The target is a DUF1643 domain-containing protein from Bacillaceae.

Target sequence: MKRSAIIKGNYRYSLKREWDDYNLRKAVFVLLHPSEADDRVDDRTTMRCVSFAKKLDCGSVELVNVFAYRSREWRDLRNLSLEEATGPENRFYLENALHSGSEIIVGWGENCTIHHKDYQLLSDWFKGYDPNCLGTTREGHPLHPLFVRSDTTVQPYLFPNVSSFKPS

Starting binder sequence: GAADLSDEEFDLFIKAFLAQFGYGDFDDADDYEPEDFDELFGDDEDVWDEILDVLRDPSLSLEEKRDEIKERLRELYQ

A model of the two together, with the target as the first chain:
């Protein structure tokens, strides 16, 4: 399996795994923020995405993120601006990934709300594309691949109106 | 691993998981990365699928989820 990543300073903009040079279909996963996987090391998130991509009859996978800033924990992103968490080149790498993807799966969970109080900006990133997901939270956030069964099938993702949160 | 968690630590873990799905707002729950949930239960997809089934079951209380997960772990790692 070929392994690569685009890492620039504190940012991982893209992570790729390729296992079938004769199958040009690529699954693109759009997650919350970079896990610890890099150009040589896999983690459970990466291997879960590879497993789903194989079930989608893909020969490769690319992982991109809402926030490209590398951190051990999503909470650390709260101390950054939206622009710093996203990364100056993230829009470029995300668009290239979406354009080349045969399957687009979103799975960033609810924690995008640390910087995205609604889905106006994120929905604009997917304009012209038909993203899928592996399920949603009660508020309509797309579930992370580790939070669903291994036999879960993709379904169309519909961006929610985030203003529907119940008051505590 | 998960076998080393106290009941209280286990309950915080379950609360953190449920919060990711919008099934509660638990002020005392620690934040977890997705990998933290999976690491506690090993890399076997079948084991993780069983744990996910318990965690996501709306008919089980937090205590019932904890007890059921502990029982399944004992059966799998005998």
């Amino acid at each position: 399996m070929k392994r690569s990543a685009i890492i620039k300073g504190n940012y991982r903009y893209s992570l790729k795994r390729e296992w079938d040079d004769y199958n040009l279909r690529k699954a693109v996963f759009v997650l919350l923020h970079p896990s610890e996987a890099d150009d040589r090391v896999d983690d459970r998130t990466t291997m879960r995405c590879v497993s789903f991509a194989k079930k989608l009859d893909c020969g490769s996978v690319e992982l991109v993120n809402v926030f490209a800033y590398r951190s051990r924990e999503w909470r650390d992103l709260r101390n950054l601006s939206l622009e710093e968490a996203t990364g100056p080149e993230n829009r470029f790498y995300l668009e290239n990934a979406l354009h080349s993807g045969s399957e687009i799966i979103v799975g960033w969970g609810e924690n995008c709300t640390i910087h995205h109080k609604d889905y106006q900006l994120l929905s604009d990133w997917f304009k012209g594309y038909d993203p899928n997901c592996l399920g949603t939270t009660r508020e309509g956030h797309p579930l992370h691949p580790l939070f669903v069964r291994s036999d879960t099938t993709v379904q169309p993702y519909l961006f929610p109106n985030v203003s529907s949160f119940k008051p505590s | 691993g998960a076998a080393d968690l106290s009941d209280e630590e286990f309950d915080l873990f379950i609360k953190a998981f449920l919060a990711q799905f919008g099934y509660g707002d638990f002020d005392d729950a620690d934040d977890y990365e997705p990998e933290d949930f999976d690491e506690l239960f090993g890399d076997d997809e079948d084991v993780w699928d069983e744990i996910l089934d318990v965690l996501r079951d709306p008919s089980l209380s937090l205590e019932e989820k904890r007890d059921e997960i502990k029982e399944r772990l004992r059966e799998l790692y005998q």

All structures and binding effects described here are computed predictions rather than measurements.

## Variant 1: I14->A/E33->D/E45->Q

Binder I14 has no steady target contact. E33 hydrogen-bonds to target H33 and the W74 backbone and rests against E73, while binder E45 pairs with target R48 and touches S150. The variant scores far below the parent sequence, here the starting binder. No reliable binding mode emerges, so contacts cannot explain the drop.

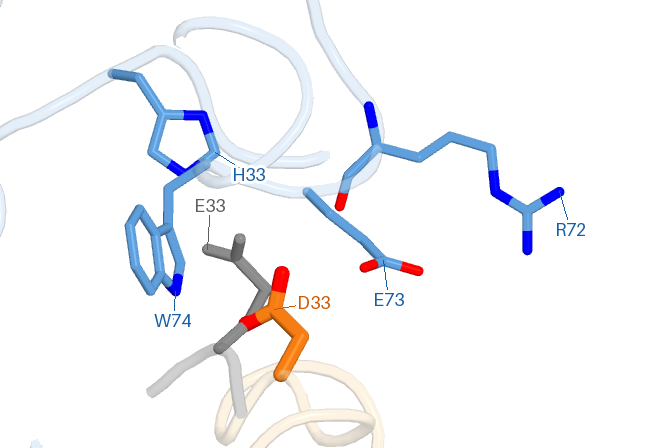
E33->D near target H33, R72, E73 and W74, with the old side chain gray, the new one orange and target residues blue. Only one of the repeated predictions is pictured each time, with dashes for its possible hydrogen bonds; the text follows the consensus of the predictions, so the two can differ.

## Variant 2: E33->D/E45->Q/R56->Q

The same two glutamate substitutions accompany one at binder R56, which grazes target L143, F147 and V148. This combination is predicted to weaken binding. D33 touches target W74 without either hydrogen bond, and Q45 keeps target S150 but loses the salt bridge. Shorter reach and lost charge are plausible causes. The milder drop than in variant 1 suggests that I14 matters, perhaps to the binder's fold.

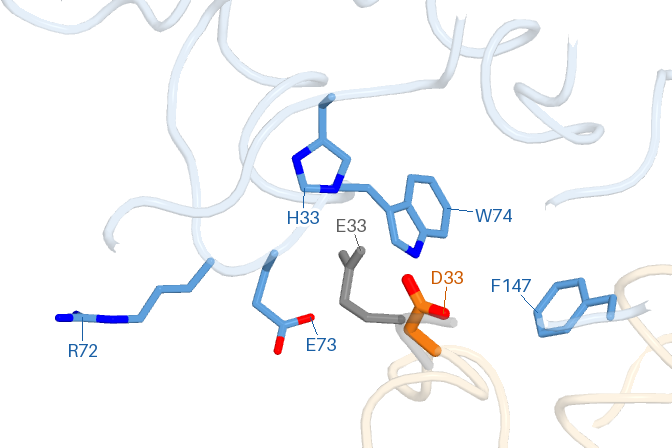
E33->D beside target H33, E73 and W74.

## Variant 3: Y23->I/D49->H

Binder loop residue Y23 lies against target R138. D49, on binder helix 4, forms salt bridges with target R48 and R149 and hydrogen-bonds to S150. Replacing both is predicted to weaken binding greatly. The binder's placement becomes uncertain; a largely neutral histidine probably cannot replace a carboxylate between arginines.

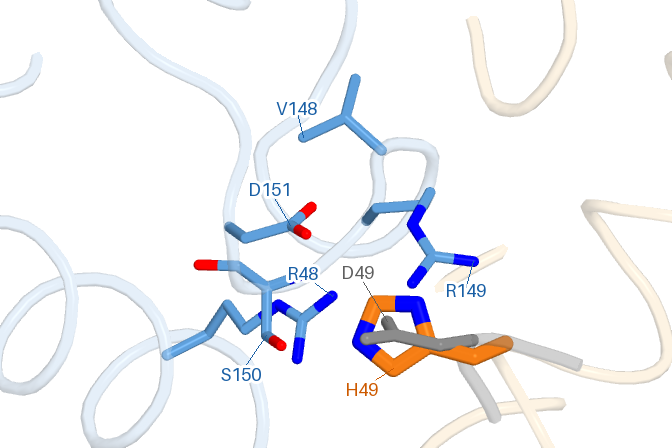
D49->H overlaid on the parent pose, near target R48, R149 and S150.

## Variant 4: D38->G/E45->W/L52->K

Binder D38 pairs with target R44 and touches L146, binder E45 pairs with target R48, and binder L52 covers target F147 and V148. The result scores far below the parent sequence, with no dependable complex. Glycine may loosen helix 3, and lysine would bring charge to a hydrophobic patch, but neither effect is isolated.

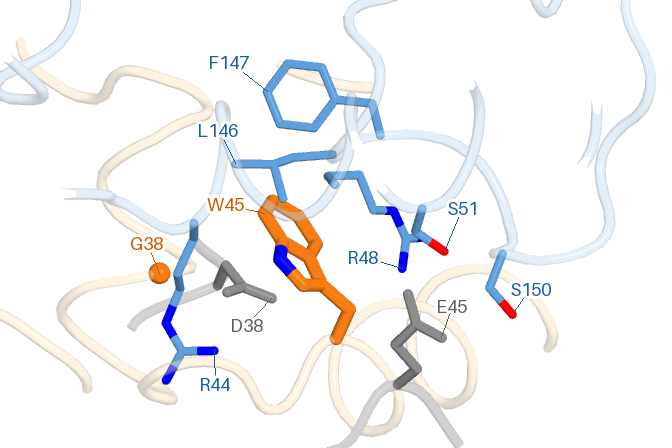
E45->W and D38->G overlaid on the parent pose, near target R44, R48, L146 and S150.

## Variant 5: D25->N/E33->D/D53->S

In the binder, D25 has no steady partner, E33 hydrogen-bonds to target H33 and W74, and D53 forms a salt bridge with target R149. These substitutions are predicted to weaken binding sharply. The new contacts are unresolved, though losing the D53 charge may compound the shortening at position 33.

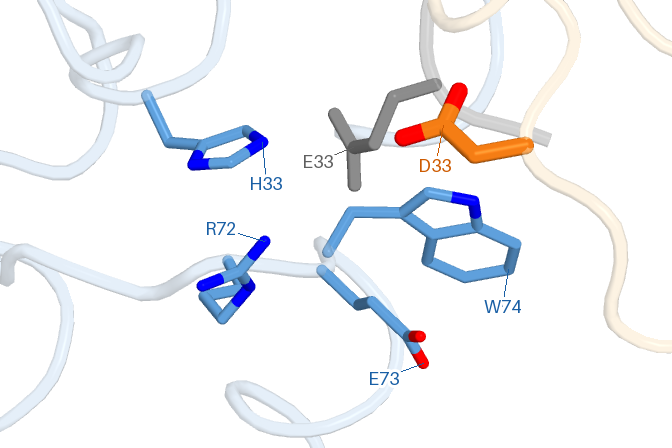
E33->D overlaid on the parent pose, beside target H33, E73 and W74.

## Variant 6: D38->W/E45->Y/R56->I

Aromatic rings replace the binder acids paired with target R44 and R48, and isoleucine replaces the arginine skimming target F147. The variant scores far below the parent sequence and cannot be placed reliably. Added bulk and lost charge complementarity could both contribute.

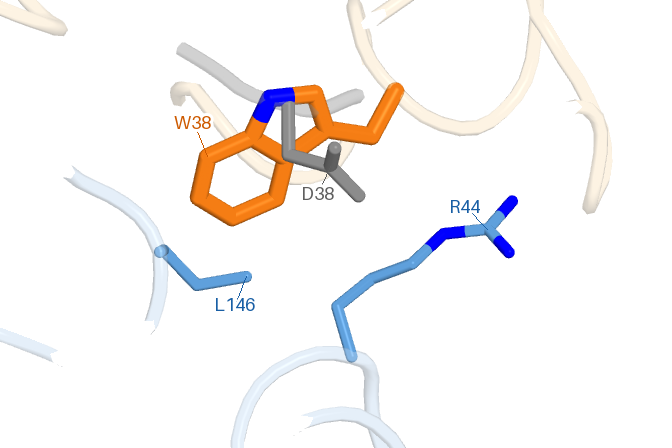
D38->W with target R44 and L146.

## Variant 7: G42->D/R56->Y

Binder G42, in a loop, hydrogen-bonds through its backbone to target R44, while binder R56 only brushes the patch around target F147. The pair scores about level with the parent sequence and is not kept. D42 loses the hydrogen bond, but binder D43 gains a salt bridge to target R44, and Y56 hydrogen-bonds to the target F147 backbone. Gains and losses may cancel.

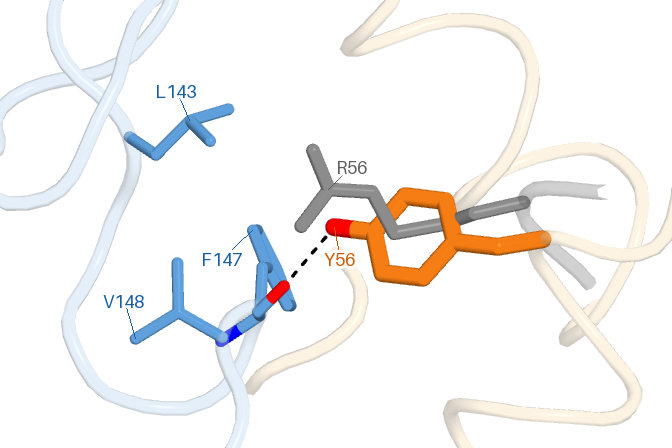
R56->Y beside target L143, F147 and V148.

## Variant 8: E35->A/D43->T/D49->T

Binder E35 hydrogen-bonds to target T45 and touches L146, but sits near the like-charged target D43. The binder's own D43 grazes target R44, and its D49 engages target R48, R149 and S150. Together the substitutions are predicted to weaken binding greatly. No clear pose remains; losing the D49 network may outweigh any relief of repulsion at position 35.

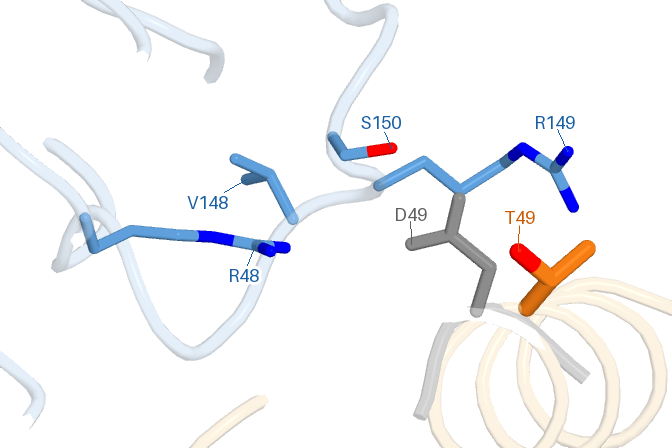
D49->T overlaid on the parent pose, near target R48, R149 and S150.

## Variant 9: Q20->Y/F21->M/E35->N

On binder helix 1, Q20 touches target F147, and F21 contacts target L143, F147 and the R138 backbone. Binder E35 still faces target D43. This variant scores far above the parent sequence and takes its place.

N35 hydrogen-bonds to target D43 and to both the side chain and backbone of T45, plausibly turning repulsion into attraction. Y20 lies against target G109, L143 and F147 and hydrogen-bonds to the H144 backbone, while M21 retains target R138 and L143. Credit cannot be divided among the three.

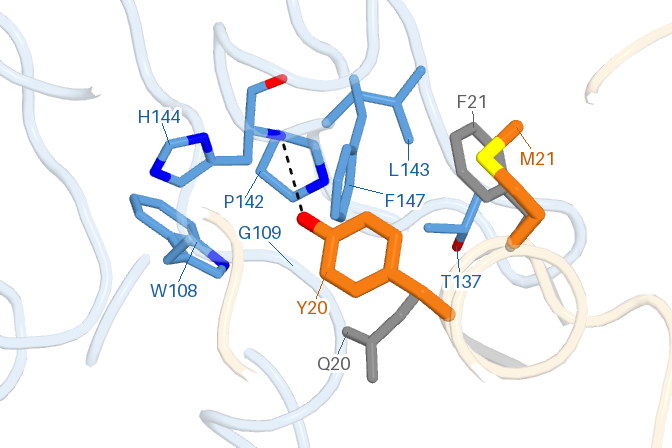
Q20->Y and F21->M among target G109, L143, H144 and F147.

## Variant 10: E33->L/D38->E/D49->Y

Binder E33 hydrogen-bonds to target H33 and W74, while binder D38 pairs with target R44 and binder D49 with target R48 and R149. Changing all three is predicted to weaken binding severely. Without a trustworthy pose the cause is uncertain, but leucine cannot supply side-chain hydrogen bonds and tyrosine lacks aspartate's charge.

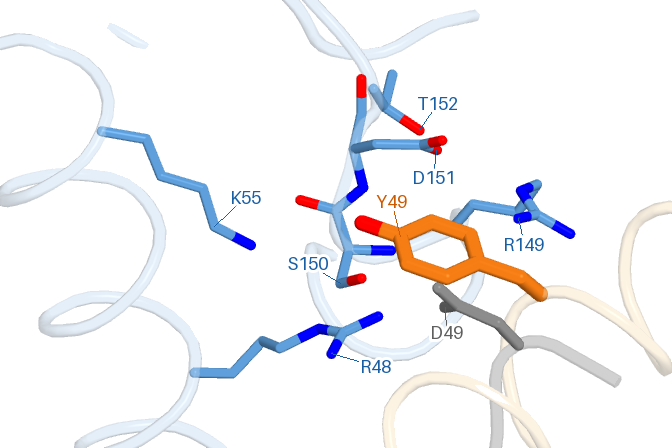
D49->Y overlaid on the parent pose, near target R48, R149, S150 and D151.

## Variant 11: F17->I/E39->D

F17, on binder helix 1, leans on target F147; binder E39 has no steady partner. The variant scores above the parent sequence, and both substitutions carry forward. I17 keeps the F147 contact and D39 remains free. Binder W48 now reaches target F147, while binder Y20 loses target G109, L143 and H144. A smaller residue at 17 may permit repacking, but these mixed changes do not clearly explain the gain.

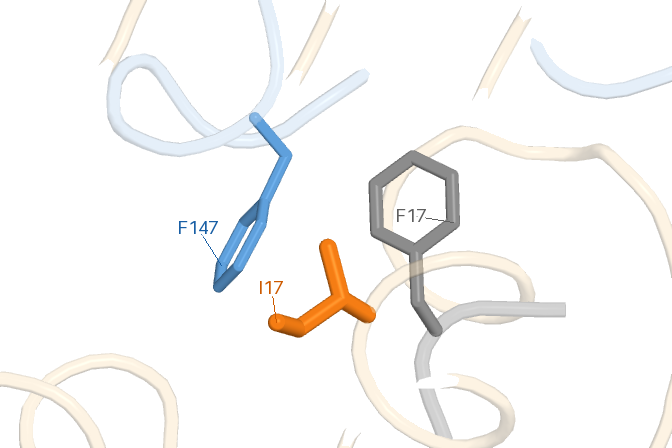
F17->I beside target F147.

## Variant 12: D30->E/F37->L/D38->V

The backbone of binder D30 hydrogen-bonds to target R75. On binder helix 3, F37 touches target F147 and D38 touches target R44, now without a salt bridge. The combination is predicted to strengthen binding and becomes the parent sequence.

E30 forms a salt bridge with target R78, L37 keeps target F147, and V38 covers target L146 and F147. Binder Y20 gains a hydrogen bond to target W74, and binder F26 settles against target W74 and E110. Longer reach at 30 and nonpolar packing at 38 may both help.

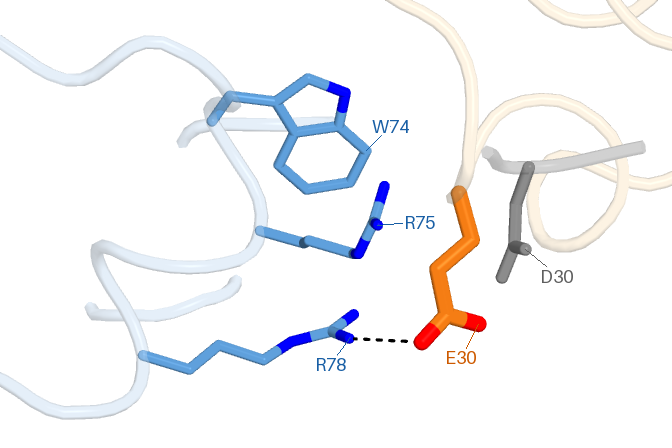
D30->E near target W74, R75 and R78.

## Variant 13: E30->D/L37->R

Binder E30 pairs with target R78, and binder L37 sits against target F147. Substituting them yields a design that scores far below the parent sequence. D30 returns to the backbone hydrogen bond with target R75, R37 finds no steady partner, and binder F26 loses its target packing. Aspartate seems too short for R78, and arginine probably suits the nonpolar patch poorly.

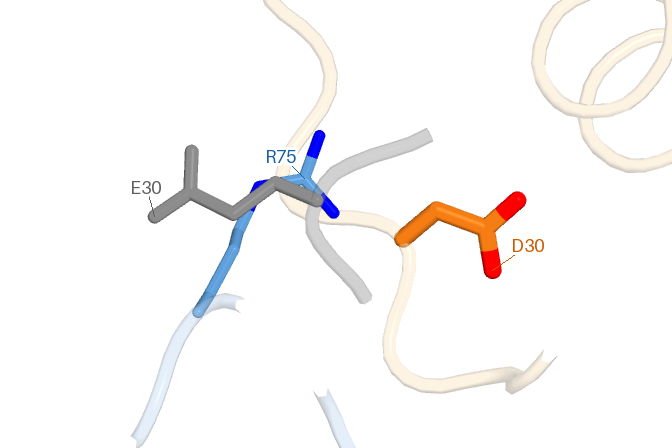
E30->D near target R75, with the parent binder overlaid on the new pose.

## Variant 14: M21->E/F26->I/L52->A

Binder M21 and L52 both contact target F147, with L52 also reaching target V148; binder F26 spans target W74, E110 and N111. The substitutions are predicted to weaken binding greatly, leaving no credible pose. Adding charge and removing hydrophobic bulk around F147 is a likely cause, though losing the F26 ring may contribute.

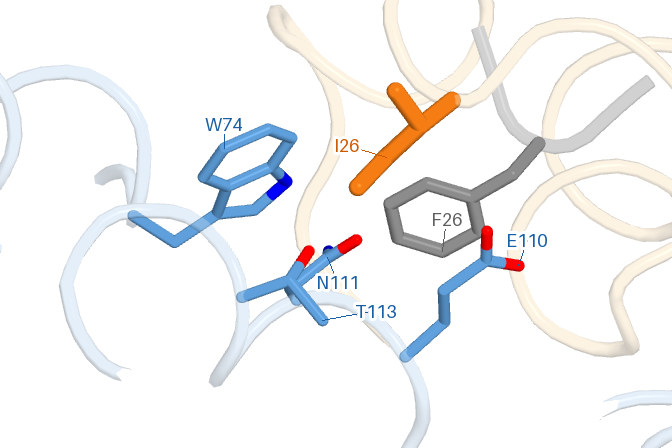
F26->I beside target W74, E110 and N111.

## Variant 15: F26->Y/D31->N/E45->M

Binder F26 rests on target W74, E110 and N111, and binder D31 and E45 pair with target R75 and R48, respectively. Predicted binding is essentially unchanged, and the parent sequence stays. Y26 leaves target W74 but hydrogen-bonds to N111, N31 hydrogen-bonds to target R75, and M45 only skims target R48. Either the two salt bridges are dispensable or new contacts offset their loss.

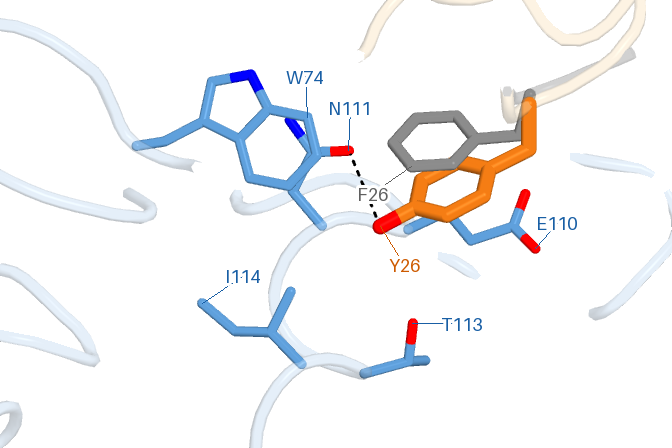
F26->Y among target W74, E110, N111, T113 and I114.

## Variant 16: F26->Y/N35->A

The same substitution of binder F26 joins one at N35, which hydrogen-bonds to target D43 and T45. This pairing scores far below the parent sequence. The binder shifts: A35 touches target H144, Y26 has no steady contact, and binder E30 loses target R78. Because variant 15 tolerates Y26, losing the N35 hydrogen bonds is the likelier cause.

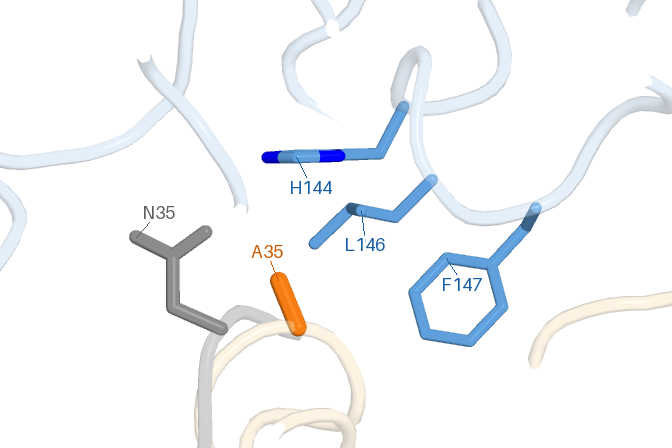
N35->A near target H144, L146 and F147, with the parent binder overlaid on the new pose.

## What the predictions favor

Variant 12 is the best design and scores far above the start. It carries F17->I/Q20->Y/F21->M/D30->E/E35->N/F37->L/D38->V/E39->D.

Final binder sequence: GAADLSDEEFDLFIKAILAYMGYGDFDDAEDYEPNDLVDLFGDDEDVWDEILDVLRDPSLSLEEKRDEIKERLRELYQ

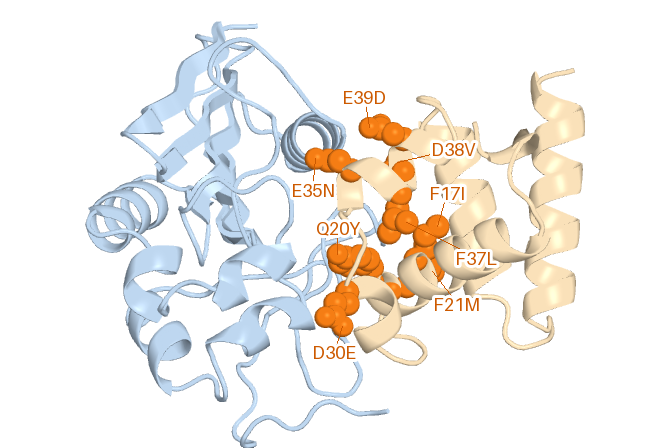
The final complex, with the target pale blue, the binder pale orange and side chains that differ from the start as orange spheres.

The predictions favor a hydrophobic collar around target F147 and its neighbors L146 and V148, supplied by binder I17, Y20, M21, P34, L37, V38, W48 and L52. Aliphatic side chains suffice at 17, 37 and 38, while an aromatic ring at 26 suits the surface by target E110 and N111.

Around that core, they favor binder acids at 49 and 53 facing target R149, and glutamate's reach at 30 for target R78 and at 33 for target H33 and W74. Position 35 appears to want a neutral hydrogen-bonding side chain for target D43 and T45. The charges at binder 31 and 45 look more negotiable.

Every variant combines substitutions, so these preferences are inferences. On that basis, the predictions argue against replacing binder D49, shortening E30 or E33, stripping the amide from N35, or putting charge at 21, 37 or 52.